The target is a DUF2922 domain-containing protein from the Terrabacteria group, possibly a single domain of it: MAKVLQLQFATQLDKTATLSIENPKEPIDPLVVKQAMTAIIQSNVFNSTSGALTGIKGAHVIDRSVTPIPIN

The starting design is an 80-residue minibinder: MNEYLIRLARRLKKAVKKAFKSGDKKAKQEIFYLMAQMALTYYSSKIQKEIIKLFKKATKGELSKKEIIKEIEKFEKEAQ

Computed backbone of the complex, before any changes:
């Protein structure tokens, strides 16, 4: 079971770009998340088809579980 | 988890060397992606904050290649 932290950014064309972080440290510190996202924007090295990253839209965790079905 | 962090640190060092050698944009993207990955997955809150500080200085161009690599090696050693 793995958790994924999705970082959501605004782009120049007013779309959403997402960067996924595997195995985020728990508990997730929102200040560290915000600081990392700000540094990503300031790096100015990420371009999407919708342009450069311009702002933070949000972040959320996807927590997936797998329940095997006994078919054997 | 420690093996994952060690692998990230090694990949990050490779990307840093490549970016300083050629100026390749993909290598620069990988540097900042891997710094974000390490900062948000590292198990020590103290080291998370140190990685964020490194990340911010790197985005401002305040660090030489040697300084960046030295800090990454410190994080790699701590993960072992």
């Amino acid at each position: 079971m793995a958790k994924v932290l999705q970082l959501q950014f605004a782009t120049q064309l007013d779309k959403t770009a997402t960067l996924s972080i595997e195995n985020p440290k728990e508990p997730i510190d929102p200040l560290v998340v915000k600081q990392a996202m700000t540094a990503i924007i300031q790096s100015n090295v990420f371009n999407s088809t919708s342009g450069a990253l311009t702002g933070i839209k949000g972040a959320h965790v996807i927590d997936r579980s797998v329940t095997p079905i006994p078919i054997n | 988890m420690n093996e994952y962090l060690i692998r990230l640190a090694r990949r990050l060092k490779k990307a840093v060397k490549k970016a300083f050698k050629s100026g390749d944009k993909k290598a620069k993207q990988e540097i900042f992606y891997l710094m974000a990955q390490m900062a948000l997955t590292y198990y020590s809150s103290k080291i998370q904050k140190e990685i964020i500080k490194l990340f911010k200085k790197a985005t401002k161009g305040e660090l030489s290649k040697k300084e960046i690599i030295k800090e990454i090696e410190k994080f790699e050693k701590e993960a072992q």

The site combines a target helix, running through Val32, Ala36, Ala39, Ile40 and Ser43, with a strand carrying Ile21 and loops around Lys25 and Val45. On binder helix 2, Phe32 lies against target Ser43, Val45 and Phe46, while Leu40 reaches between the target's strand and helix. Binder helix 3 lays Ile52, Phe55 and Thr59 along that same target helix.

All structures here are computer models, and every effect on binding is predicted from them rather than measured. Each variant is compared with the template, the best design so far, from which it is made.

What does Tyr33Met do on binder helix 2? It leaves predicted binding about the same. The tyrosine only grazes target Leu19, Ser20 and Phe46, whereas methionine settles against Phe46. An aromatic ring seems optional here, and the starting design remains the template.

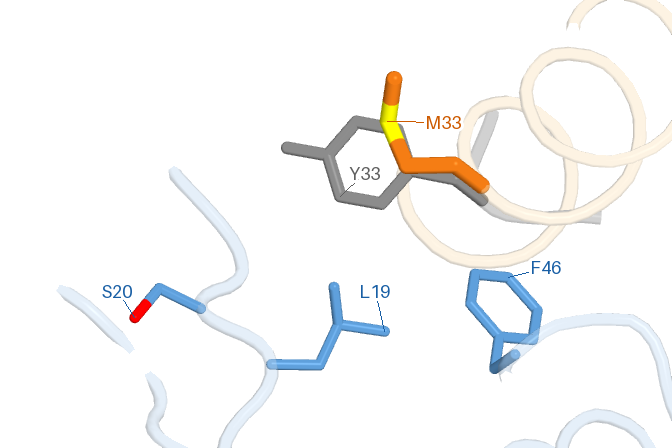
Tyr33Met is shown with the old side chain in gray, the new one in orange, and target Leu19, Ser20 and Phe46 in blue. These views use one predicted model apiece and draw its polar contacts as dashes; the text goes by what most predictions agree on, which may be fewer bonds.

How does Ser44Asn fare, in the loop between binder helices 2 and 3? It ranks worse. Serine brushes target Lys25, while asparagine finds no lasting partner. Binder Ser45 also loses its hydrogen bond to that lysine, and binder Gln48 shifts from the lysine to target Val32. The cost may therefore be indirect, arising from a change in loop shape.

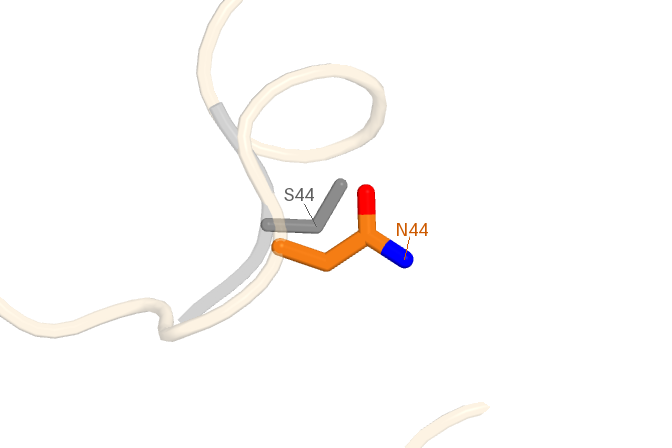
Ser44Asn is shown with no target residue close enough to draw.

What happens with Ser45Gln, at the start of binder helix 3? The variant scores about level with the template and is not kept. Serine's hydrogen bond to target Lys25 gives way to glancing contacts with target Lys25 and Asp29. That bond appears to contribute little, as is common for polar groups that water can also satisfy.

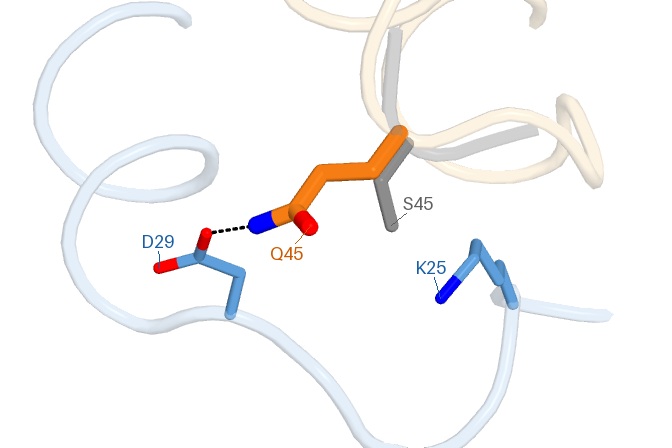
Ser45Gln appears beside target Lys25 and Asp29.

How does Phe55Trp affect the interface of binder helix 3? It brings a predicted loss. Phenylalanine rests on target Ala39 and Ile40, but tryptophan holds no stable contact, and binder Ile52 loses touch with target Val32. Hydrogen bonds near the binder loop change too. The larger ring probably fits poorly against this stretch of target helix.

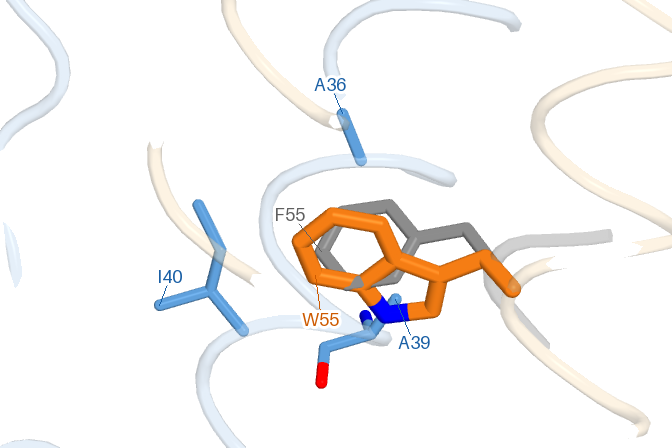
Phe55Trp is drawn with target Ala36, Ala39 and Ile40.

What about Phe55Tyr at the same position? This also ranks worse. Tyrosine keeps target Ala39 but meets target Ala36 in place of Ile40. Its hydroxyl may be awkward to accommodate on this nonpolar surface. Both replacements give up target Ile40, suggesting that phenylalanine has the better size and chemistry for reaching it.

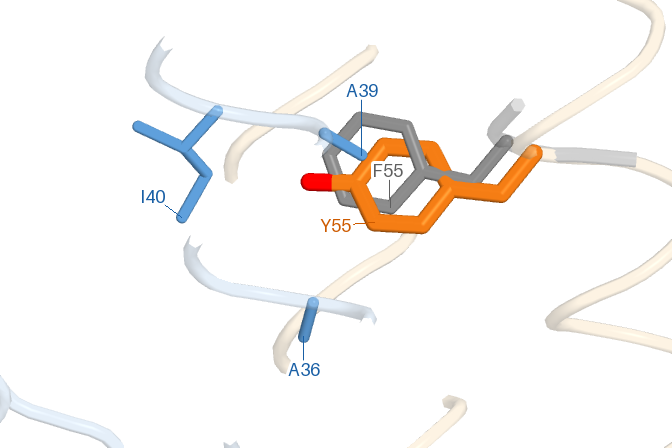
Phe55Tyr faces target Ala36, Ala39 and Ile40.

What follows from Lys28Glu/Ala36Ser/Leu40Ile, all on binder helix 2? The result is a large predicted loss. In the template, binder Lys28 skims target Val45, binder Ala36 touches target Ile40, and binder Leu40 nestles among target Ile21, Val32, Val33 and Ala36. The variant cannot be placed reliably on the target, so its contacts are unknown. Charge reversal, added polarity and altered branching could each contribute, and none is isolated here.

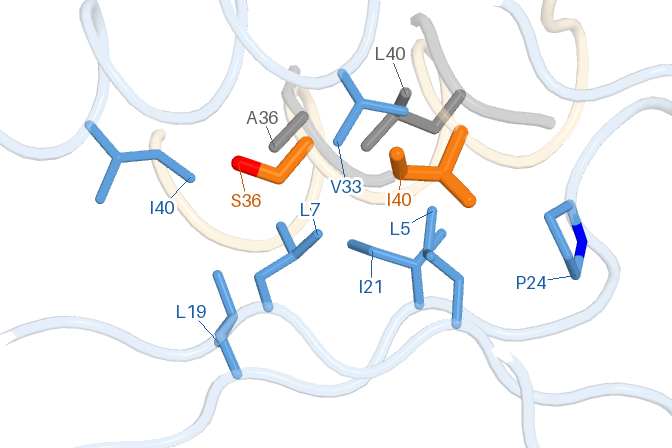
Leu40Ile and Ala36Ser are laid onto the earlier design's pose, near target residues including Ile21, Val33 and Ile40.

Where does Leu40Val/Tyr42Asp/Tyr43Ile stand, spanning the end of binder helix 2 and the loop? It scores below the template. Valine keeps the backbone hydrogen bond with target Lys25 and touches target Leu5 and Ile21, but no longer reaches the target helix. Where the tyrosines only brushed that lysine, Asp42 leans against it and Ile43 forms a hydrogen bond through its backbone. Meanwhile, binder Thr41, Ser45 and Gln48 lose contacts with the same target loop. Shortening the leucine plausibly hurts, though the mutations cannot be separated.

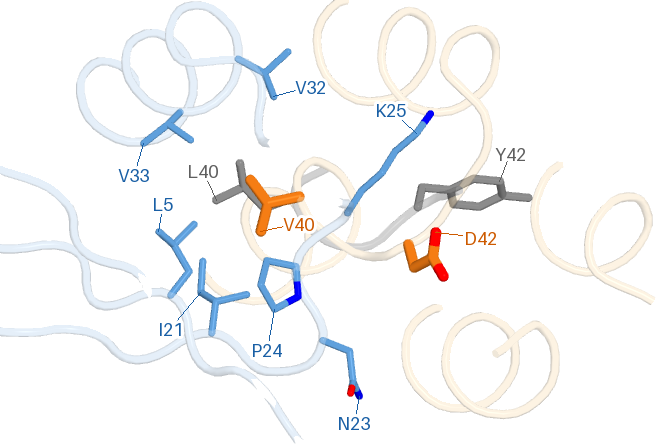
Leu40Val and Tyr42Asp appear with target residues including Leu5, Ile21, Lys25 and Val32.

What is the effect of Ser45Trp on binder helix 3? It is predicted to impair binding. Tryptophan gives up the hydrogen bond to target Lys25 and gains no steady contact. Glutamine lost that bond without penalty, so the likelier cause is wider disturbance by the bulky ring: binder Thr41, Ile52 and Lys56 lose their respective contacts with target Asn23, Val32 and Gln35.

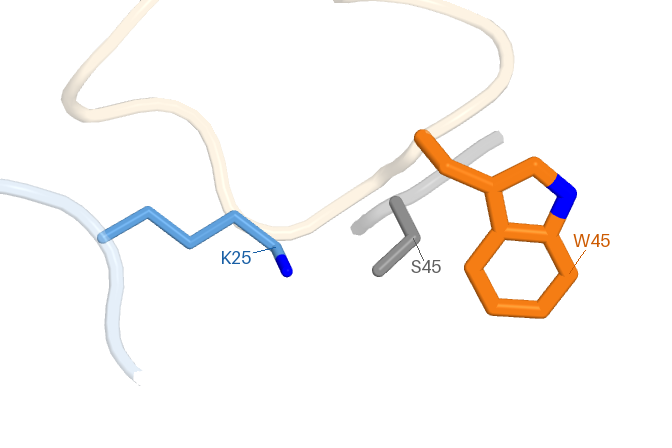
Ser45Trp is shown near target Lys25.

How does the binder loop take Tyr43Gln? Predicted binding is essentially unchanged, and the template stays. Glutamine lies more fully against target Lys25 than tyrosine does, but binder Ser45 loses its bond to that lysine. Binder Thr41 also switches its hydrogen bond from the backbone of target Asn23 to that of Glu22. These exchanges appear to have little net effect.

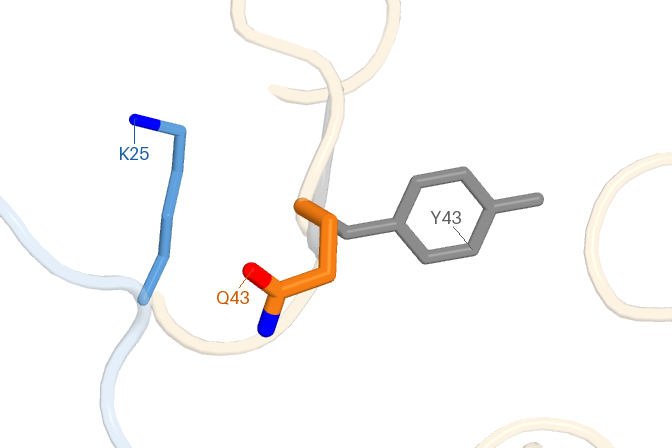
Tyr43Gln is drawn beside target Lys25.

What does Phe32Gln do on binder helix 2? It ranks far worse. Glutamine still meets target Val45 and Phe46 but loses Ser43. On helix 3, binder Gln48, Phe55 and Thr59 lose their respective contacts with target Lys25, Ile40 and Ala39. The broad nonpolar ring probably both covers this patch and helps seat the neighboring helix, which a flexible amide does poorly.

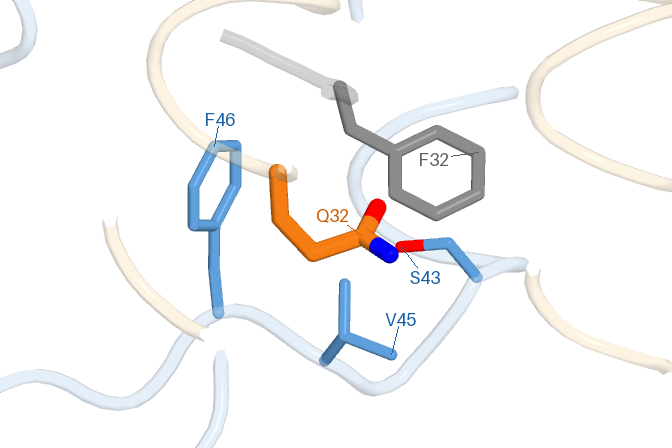
Phe32Gln appears with target Ser43, Val45 and Phe46.

How does Leu40Asp, on the same binder helix, compare with the template? It scores far below. Leucine's nonpolar contacts with target Ile21, Val32, Val33 and Ala36 give way to a model with no dependable binding arrangement. Burying a charged carboxylate among these side chains would mean stripping away its water with little compensation, a likely reason for the loss.

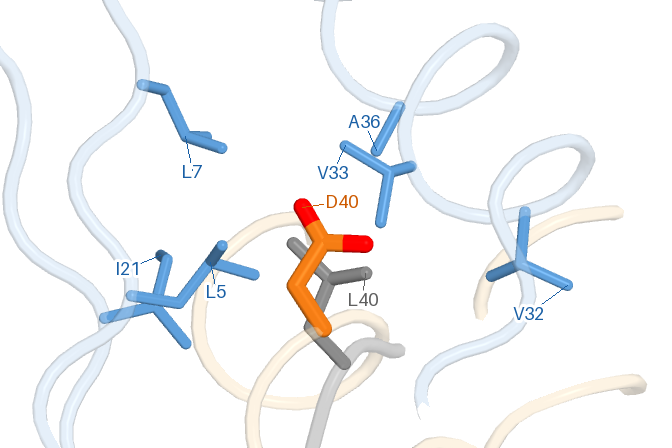
Leu40Asp is laid onto the earlier design's pose among target Leu5, Leu7, Ile21, Val32, Val33 and Ala36.

What comes of Tyr42Ala in the binder loop? It gives a predicted gain and becomes the new template. Both residues make only marginal contact with target Lys25, and binder Ser45 loses its hydrogen bond to that lysine. The contacts do not explain the improvement, although they suggest that the large ring offered the interface little.

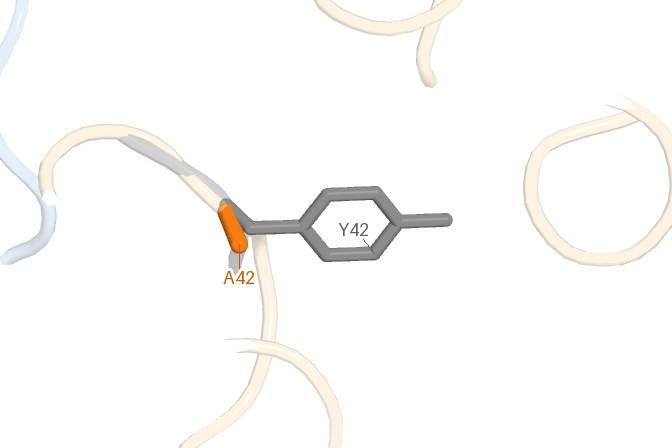
Tyr42Ala is shown without target residues, as none lies close enough.

With Ala42 in place, what does Thr41Ser do at the end of binder helix 2? It is predicted to improve binding and is carried forward. Threonine's hydrogen bond to the backbone of target Asn23 disappears, leaving serine in light contact with target Glu22 through Lys25. Removing a methyl group might ease the local fit, but the contacts themselves offer no clear explanation.

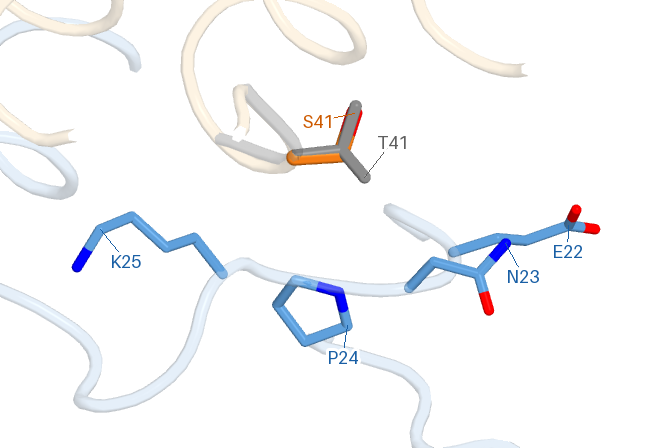
Thr41Ser sits beside target Glu22, Asn23, Pro24 and Lys25.

How does Tyr43Glu fare in the loop of this updated template? The variant is predicted to bind worse. Like tyrosine, glutamate only grazes target Lys25, so the opposite charges yield no steady salt bridge. Binder Met1 gains a contact with target Asn23, which does not account for the loss. Since glutamine was tolerated here on the earlier template, the negative charge may be unfavorable.

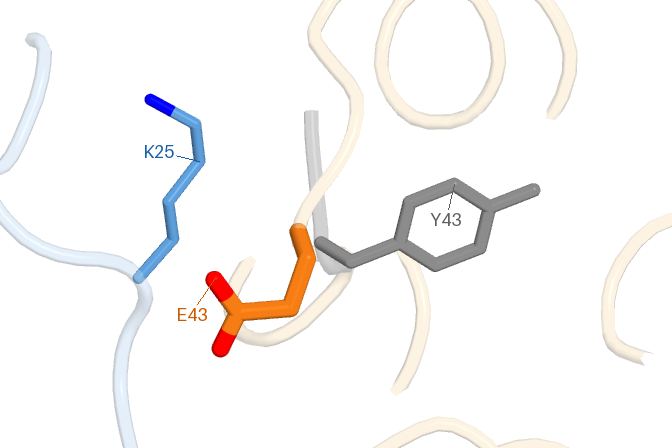
Tyr43Glu is drawn near target Lys25.

What happens with Ile52Asn on binder helix 3? It produces a large predicted loss. Isoleucine spans target Val32, Gln35 and Ala36, whereas asparagine offers just a hydrogen bond to Gln35. Binder Lys56 also loses contact with that glutamine, while binder Met1 picks up target Asn23. The new polar bond apparently cannot replace a snug nonpolar fit between helices.

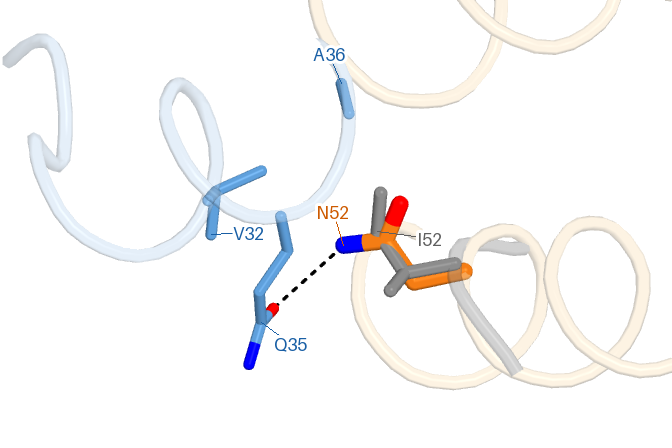
Ile52Asn faces target Val32, Gln35 and Ala36.

How does Gln29Arg/Tyr33Phe/Thr59Val fare, across binder helices 2 and 3? It ranks better and becomes the template. Arginine gives up glutamine's hydrogen bond to the backbone of target Val45 but lies along both Val45 and Phe46. Phenylalanine keeps target Phe46 while dropping the bond that tyrosine makes, in the preceding template, to the backbone of target Ser20. Valine meets target Gln42 and Ser43, where threonine met Ala39 and Ser43, and binder Lys25 regains contact with target Val45. Better nonpolar coverage may explain the gain, but no single mutation can take the credit.

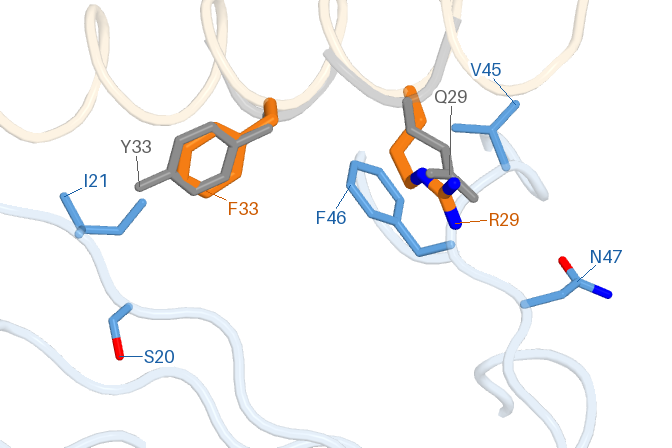
Gln29Arg and Tyr33Phe appear with target Ser20, Ile21, Val45, Phe46 and Asn47.

The best design overall carries Gln29Arg/Tyr33Phe/Thr41Ser/Tyr42Ala/Thr59Val. It ranks far better than the start, and its interface is modelled with confidence.

Its sequence is: MNEYLIRLARRLKKAVKKAFKSGDKKAKREIFFLMAQMALSAYSSKIQKEIIKLFKKAVKGELSKKEIIKEIEKFEKEAQ

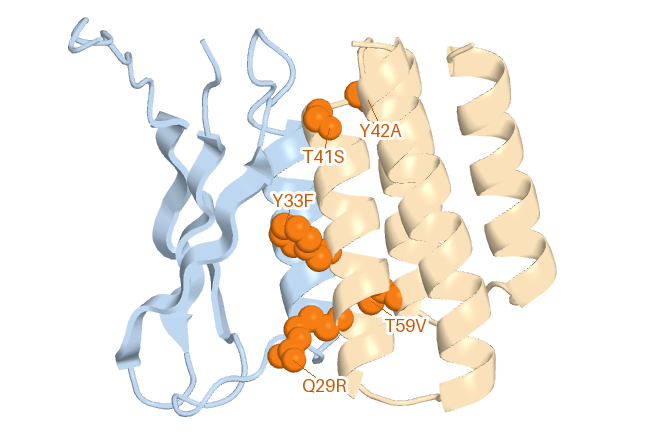
The final complex shows the target in pale blue and the binder in pale orange, with side chains that differ from the start as orange spheres.

For this target, the predictions favor a nonpolar binder face built on Phe32, Leu40, Ile52 and Phe55. Position 32 suits an aromatic ring against target Val45 and Phe46, and position 40 suits a leucine that bridges the target's strand and helix. Along that helix, position 52 favors a branched hydrophobic side chain, and position 55 favors phenylalanine over tyrosine or tryptophan. In the final model, binder Gln37 and the backbone of Leu40 also retain hydrogen bonds to the target backbone at Glu22 and Lys25, respectively.

Around this core, the predictions favor small residues at binder positions 41 and 42, and Arg29, Phe33 and Val59 as a set. They disfavor polar or charged replacements in the core, even one that adds a hydrogen bond, along with glutamate at binder position 43, asparagine at 44 and tryptophan at 45.